# Changes to a nanobody against an ABM domain-containing protein

The target is an ABM domain-containing protein from Acidimicrobiales.

Target sequence: MDVSTIAIATFRCSPEGRSALTDFLSGEEGLSVTRAYEGAIRIETLLSNDSDDVILYEEWESVEHHQAYLGWRVETGLADFMSSNGIEFEISYHELSSI

Starting nanobody (numbered sequentially, like the target): QVQLVESGGGSVQAGGSLRLSCAASGSTLLAYTIGWFRQAPGKEREGVAALAVILGETYYADSVKGRFTVSLDNAKNTVYLQMNSLKPEDTALYYCAAYRFGPGDYLSPEEYDYWGQGTQVTVSA

All structures and binding effects here come from computer modelling, and none has been measured.

## L30Y

The binder's Leu30, in CDR1, rests against two helical target residues, Ala79 and Met82. Judged against the parent sequence, which for now is the starting nanobody, L30Y is predicted to diminish binding. The variant has no reliable modelled placement, so its contacts can't be read. A long, rigid ring with a polar tip may fit poorly where leucine sits.

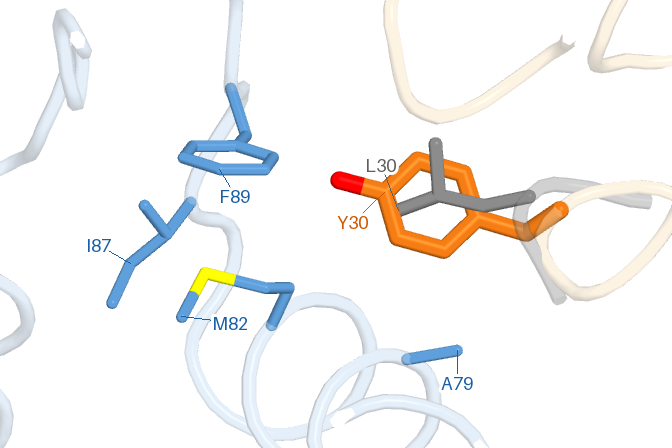
L30Y near target Ala79, Met82, Ile87 and Phe89, with the old side chain in gray, the new one in orange and target residues in blue. In every panel, a dashed line is a polar contact in that particular model; only those that persist from model to model count as bonds in the text.

## I54A, L55F and R100I

In CDR2, Ile54 contacts the target's Leu70 and Phe89, and Leu55 contacts its Ile91. In CDR3, Arg100 hydrogen-bonds to the backbone of target Val74. Applied to the parent sequence, these changes strongly disfavor binding in the model, and the binding geometry becomes uncertain. Alanine removes much of a hydrophobic contact and isoleucine has no side-chain hydrogen-bond donor, but the effects can't be separated.

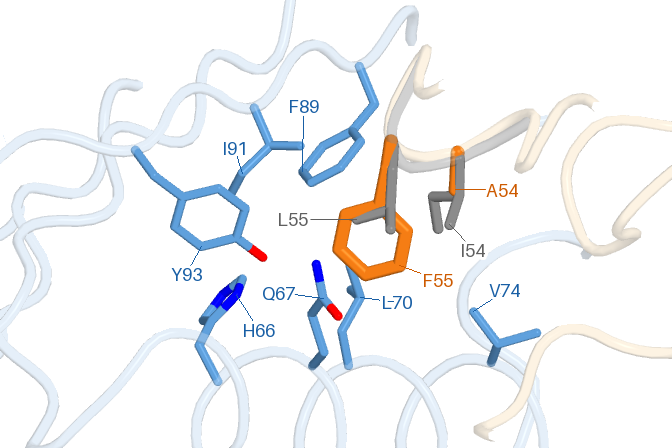
I54A and L55F laid onto the parent's pose, near target Leu70, Phe89 and Ile91.

## L30W, A31D and F101Y

Leu30 meets the target's Ala79 and Met82, while its CDR1 neighbor Ala31 grazes Val74 and Ala79. Phe101, in CDR3, lies over Leu70 and Gly71 on a target helix. Introducing the three changes sharply lowers predicted affinity, leaving no trustworthy complex to inspect. Added bulk, charge and a hydroxyl all arrive on a largely nonpolar surface, and any could be responsible.

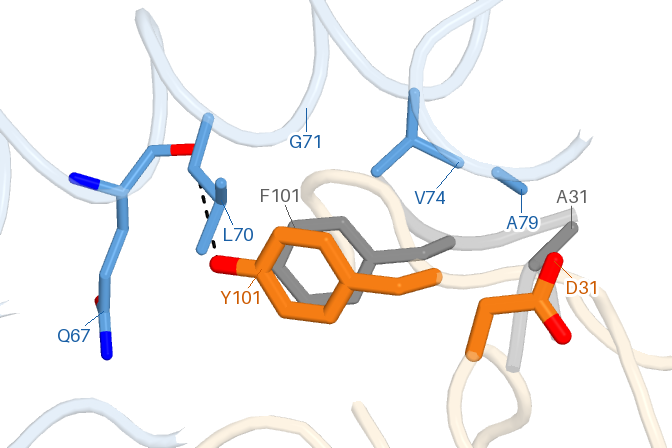
A31D and F101Y near target Leu70, Gly71, Val74 and Ala79.

## E57Q

Glu57, in CDR2, has no persistent contact with the target. Compared with the parent sequence, E57Q confers essentially no change in predicted binding. Gln57 doesn't engage the target either, which suggests that the charge here matters little. The parent keeps its glutamate.

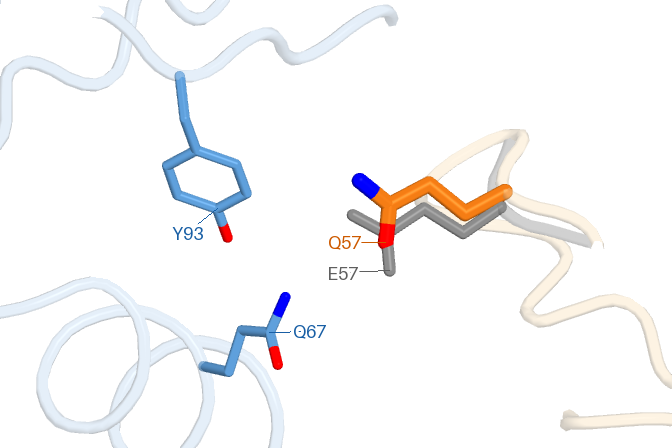
E57Q with target Gln67 and Tyr93.

## I54L

Ile54 bridges a helix and a strand of the target by touching both Leu70 and Phe89. Swapping in leucine is predicted to disfavor binding heavily, and the model no longer settles on a docking position. The two residues are isomers of similar hydrophobicity, so shape is the likely issue: isoleucine branches at the beta carbon, leucine one carbon farther out.

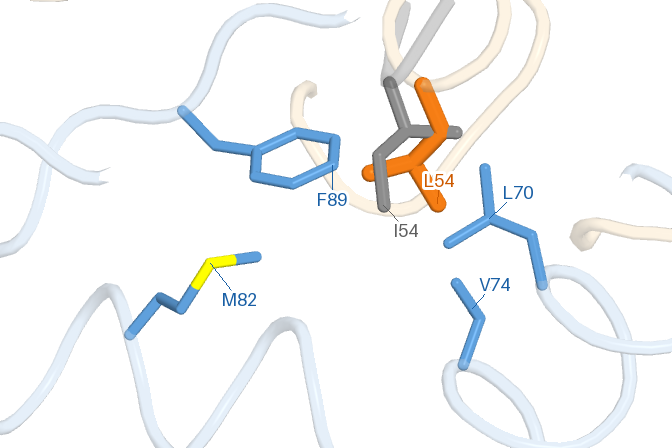
I54L laid onto the parent's pose, among target Leu70, Val74, Met82 and Phe89.

## T28G, I54V and F101N

Thr28, in CDR1, brushes the target's Ala79 and Asp80. Ile54 contacts target Leu70 and Phe89, and Phe101 covers Leu70 and Gly71. Introducing these changes greatly lowers computed affinity, with no dependable pose. All three side chains shrink, so lost packing is a plausible cause, though it can't be assigned to one position.

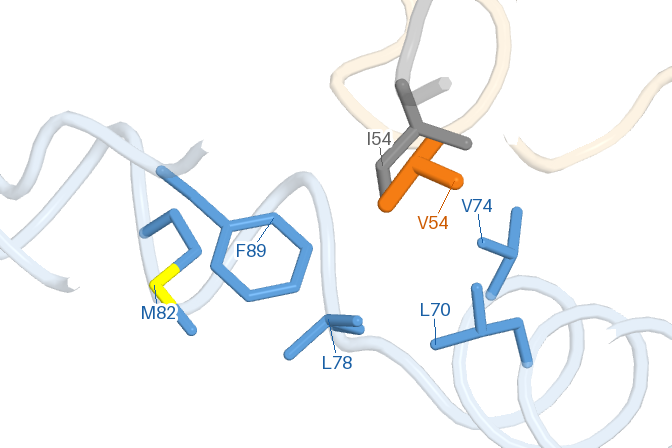
I54V near target Leu70, Val74, Met82 and Phe89.

## A31D

The methyl group of Ala31 makes only glancing contact with the target's Val74 and Ala79. Judged against the parent sequence, A31D confers much weaker predicted binding, and the nanobody's placement is unresolved. A light contact can still be a cramped one. Aspartate probably needs more room and more water than this nonpolar spot offers, and it could by itself explain the result of the earlier variant containing it.

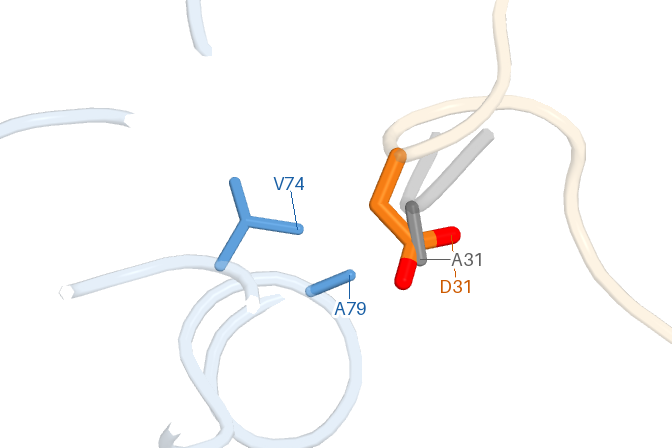
A31D beside target Val74 and Ala79.

## T28H, I54L and F101N

Thr28 skims the target's Ala79 and Asp80, while Ile54 and Phe101 share its Leu70 and reach Phe89 and Gly71 respectively. Applied together, the changes strongly disfavor modelled binding, again without a credible docked structure. I54L alone already causes a large predicted drop, so this says little about His28 or Asn101.

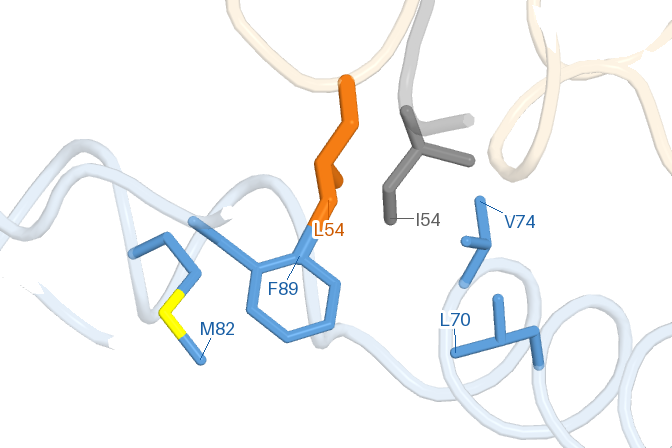
I54L with target Leu70, Val74, Met82 and Phe89.

## G102R

Gly102 follows Phe101 in CDR3 and makes no lasting target contact. Introducing G102R raises predicted affinity substantially, and this variant becomes the parent sequence.

Arg102 has no stable contact of its own. The gains appear nearby: the binder's Arg100 forms a salt bridge with target Asp80, and its Pro103 settles against target Gln67. Replacing glycine restricts the backbone, which may hold the loop in a more suitable shape. Positive charge may also help against this acidic target.

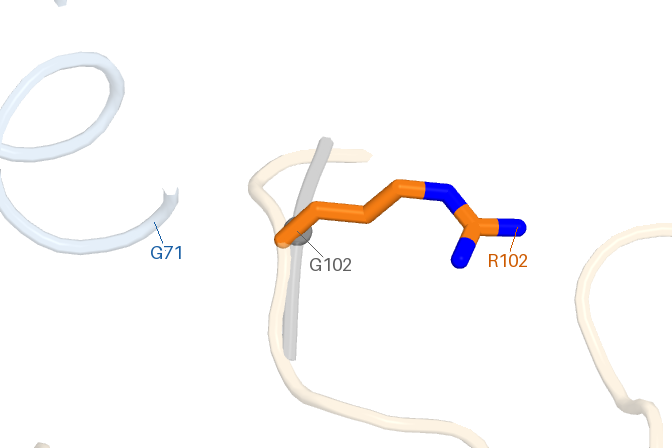
G102R near target Gly71.

## L30N

Leu30 still lies against the target's Ala79 and Met82. Relative to the new parent sequence, L30N is expected to diminish binding.

Asn30 only grazes Met82. The binder's Ala31 moves into firmer contact with Ala79, but Thr28 loses target Ser83, and both the Arg100 hydrogen bond and the Phe101 contact with target Val74 disappear. Leucine seems to help seat both loops. With the tyrosine result, this suggests a site that wants a medium-sized aliphatic residue.

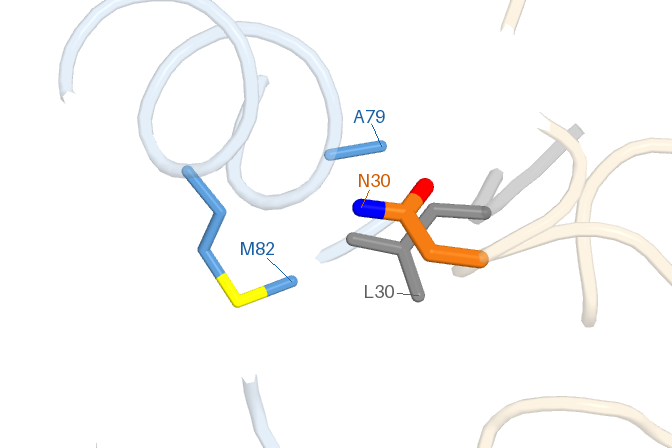
L30N beside target Ala79 and Met82.

## A31G, E57Q and Y99F

In this parent, Ala31 lightly touches the target's Val74 and Ala79, and Glu57 brushes its Gln67 and Tyr93. Tyr99, in CDR3, has no regular target contact. Applied to the parent sequence, the combination favors binding in the model, and all three changes are carried forward.

Gly31 keeps the same faint contacts, while neither Gln57 nor Phe99 holds on to the target. The contacts don't explain the gain, and this variant can't show which change supplies it.

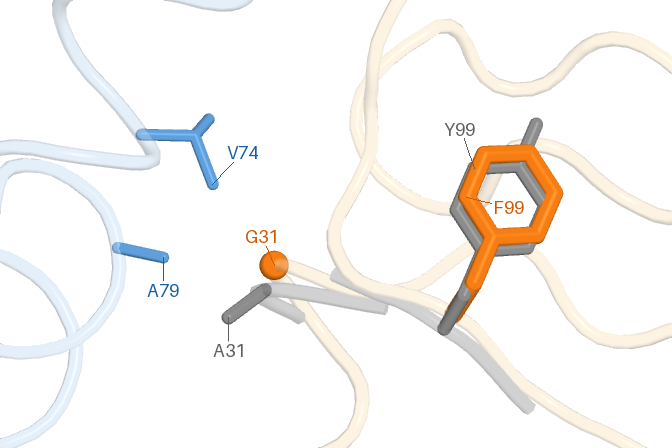
A31G and Y99F with target Val74 and Ala79.

## L30D, L55M and F101W

Leu30 contacts the target's Ala79 and Met82, Leu55 now leans on its Gln67, and Phe101 spans Leu70, Gly71 and Val74. Introducing these changes lowers predicted affinity by a wide margin, and the model can't place the binder with any certainty. A carboxylate at hydrophobic position 30 is one suspect and the larger ring at 101 another, but neither is tested alone.

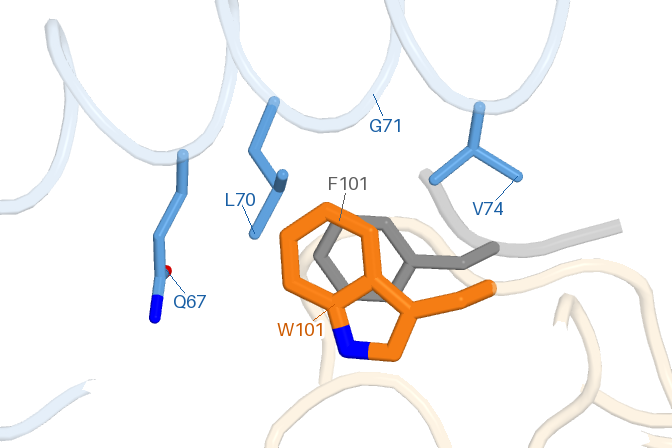
F101W over target Gln67, Leu70, Gly71 and Val74.

## I54V

Ile54 continues to link the target's Leu70 and Phe89. Judged against the parent sequence, I54V confers greatly diminished binding in the prediction.

Val54 touches the same two residues, so the contacts alone don't account for the drop. Valine keeps the beta branch but is one carbon shorter, and probably fills the space less completely. Since leucine also fares poorly, both length and branching appear to matter.

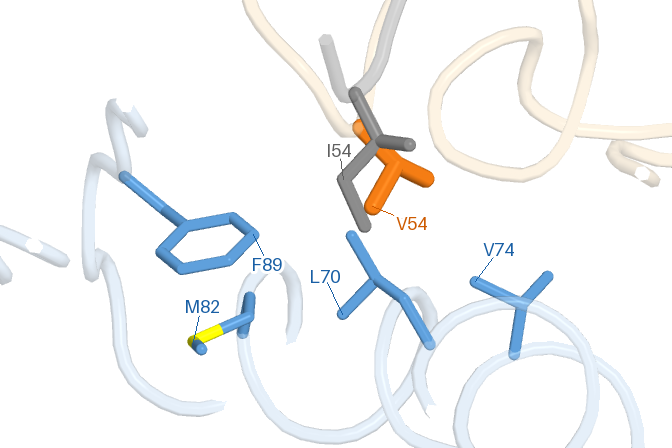
I54V among target Leu70, Val74, Met82 and Phe89.

## I54Q

This variant replaces the same isoleucine, with its contacts to target Leu70 and Phe89, by glutamine. The change is predicted to disfavor binding severely, and no convincing pose emerges. Glutamine lacks isoleucine's shape, and its amide would likely give up water without finding hydrogen-bond partners among these nonpolar side chains.

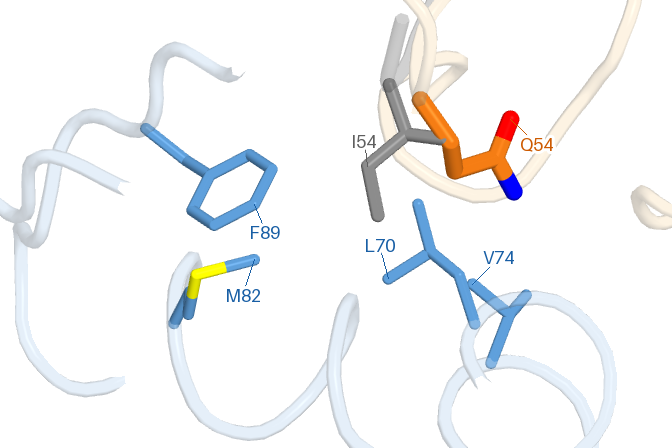
I54Q laid onto the parent's pose, near target Leu70, Val74, Met82 and Phe89.

## L55Y, R100G and F101P

Leu55 rests on the target's Gln67, Arg100 hydrogen-bonds to its Val74 backbone, and Phe101 covers Leu70, Gly71 and Val74. Introducing the three changes steeply lowers computed affinity and leaves the docking in doubt. Glycine followed by proline removes two large side chains and could reshape CDR3, although Tyr55 may contribute too.

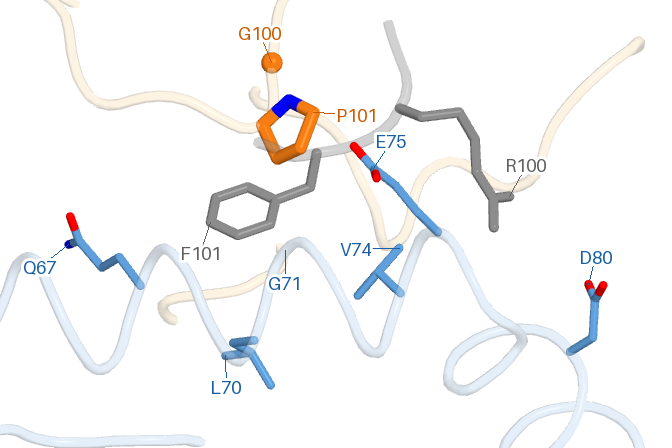
R100G and F101P near target Leu70, Gly71, Val74 and Asp80.

## L55N, R100H and F101Y

The same three binder residues change here, starting from Leu55 on target Gln67, Arg100 bonded to the Val74 backbone, and Phe101 across Leu70, Gly71 and Val74. Against the parent sequence, this set confers far weaker predicted binding.

Asn55 contacts the target's Leu70, Ile91 and Tyr93, with a hydrogen bond to Tyr93, and Ile54 picks up Val74. Tyr101 keeps phenylalanine's partners. However, His100 only skims Val74, and the binder's Pro103 loses target Ala68. A looser CDR3 or the burial of polar groups may outweigh the gains. Either way, new contacts don't guarantee a better prediction.

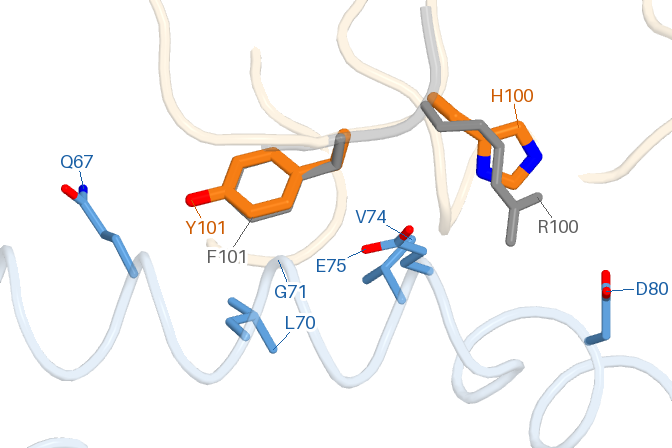
R100H and F101Y near target Leu70, Gly71, Val74 and Asp80.

## R100L

Arg100 reaches the target through its hydrogen bond to the backbone of Val74. Applied to the parent sequence, R100L favors predicted binding, and it is carried forward.

Leu100 sits directly against Val74. An exposed hydrogen bond competes with water and often yields little, and a long arginine is costly to hold still. A compact hydrophobic contact with the valine is plausibly the better trade.

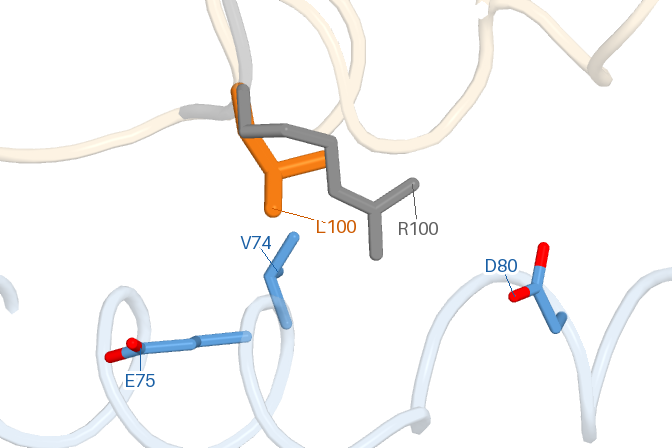
R100L near target Val74, Glu75 and Asp80.

## T28P, L30F and P103Y

Thr28 contacts the target's Ser83, Leu30 its Ala79 and Met82, and Pro103 its Gln67 and Ala68. Introducing these changes into the parent sequence markedly lowers modelled affinity.

Pro28 leaves Ser83 and just grazes Asp80. Phe30 keeps leucine's partners and adds Phe89, while Tyr103 touches Glu64 and Gln67. The binder's Phe101 also loses target Val74. The larger rings may shift the nanobody on the helices, or proline may distort CDR1, but no single cause is established.

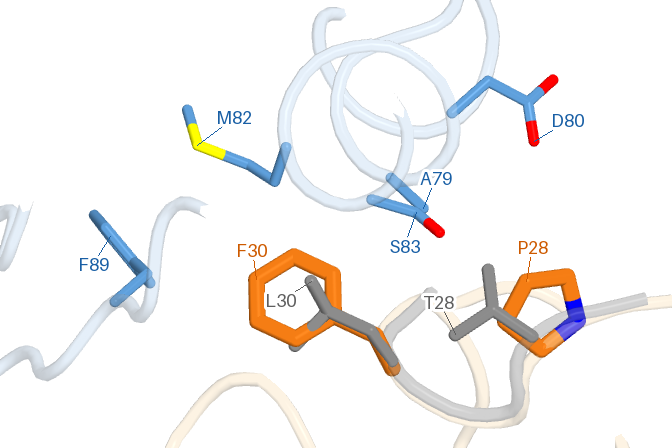
T28P and L30F near target Ala79, Asp80, Met82, Ser83 and Phe89.

## G31A

Gly31 lies in light contact with the target's Val74 and Ala79, and this change restores the starting alanine. Judged against the parent sequence, G31A is predicted to diminish binding, so glycine stays.

Ala31 has the same slight contacts, which leaves the reason open. Even a methyl may crowd this spot, consistent with the aspartate result, or the loop may need glycine's backbone freedom. The reversal suggests that A31G contributed to the earlier combined gain.

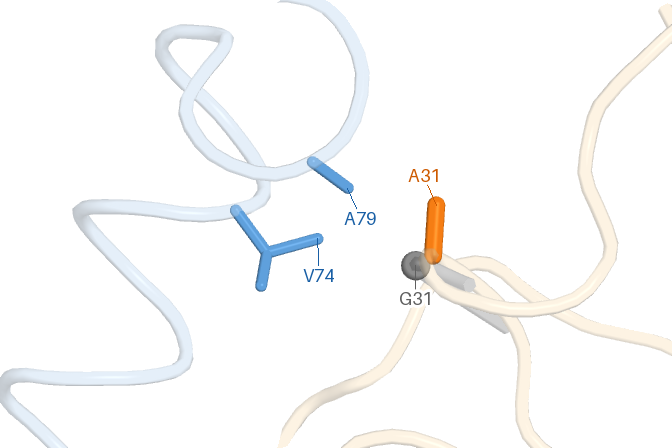
G31A beside target Val74 and Ala79.

## What this target wants from a binder

The best design carries A31G, E57Q, Y99F, R100L and G102R. It is predicted to bind far better than the starting nanobody, with a confidently modelled interface.

Final sequence: QVQLVESGGGSVQAGGSLRLSCAASGSTLLGYTIGWFRQAPGKEREGVAALAVILGQTYYADSVKGRFTVSLDNAKNTVYLQMNSLKPEDTALYYCAAFLFRPGDYLSPEEYDYWGQGTQVTVSA

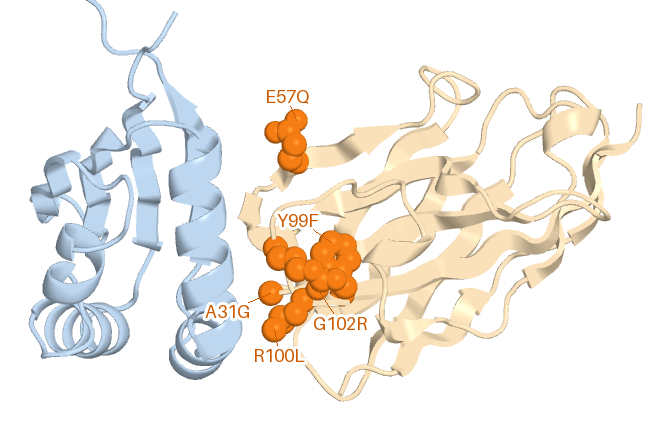
The final complex, with the target in pale blue, the binder in pale orange and side chains that differ from the start as orange spheres.

The predictions favor closely fitted nonpolar side chains on the target's helices and the adjoining Phe89. Binder position 54 is especially selective: isoleucine against target Leu70 and Phe89 far outperforms leucine, valine and glutamine. Position 30 prefers leucine against Ala79 and Met82 over tyrosine or asparagine, and position 31 does best as glycine. Thr28 adds a contact with target Ser83.

In CDR3, the model favors leucine at 100 against target Val74, and arginine over glycine at 102, apparently for an indirect effect. Phe101 covers the target's Gln67, Leu70, Gly71 and Val74, and Pro103 meets Gln67 and Ala68. Both are sensible to keep, though they are only ever changed alongside other residues, as are Thr28 and Leu55. Gln57 and Phe99 have no demonstrated benefit of their own.

The predictions argue against polar or charged groups at the nonpolar contacts, extra bulk at positions 30 and 31, and even conservative swaps at 54.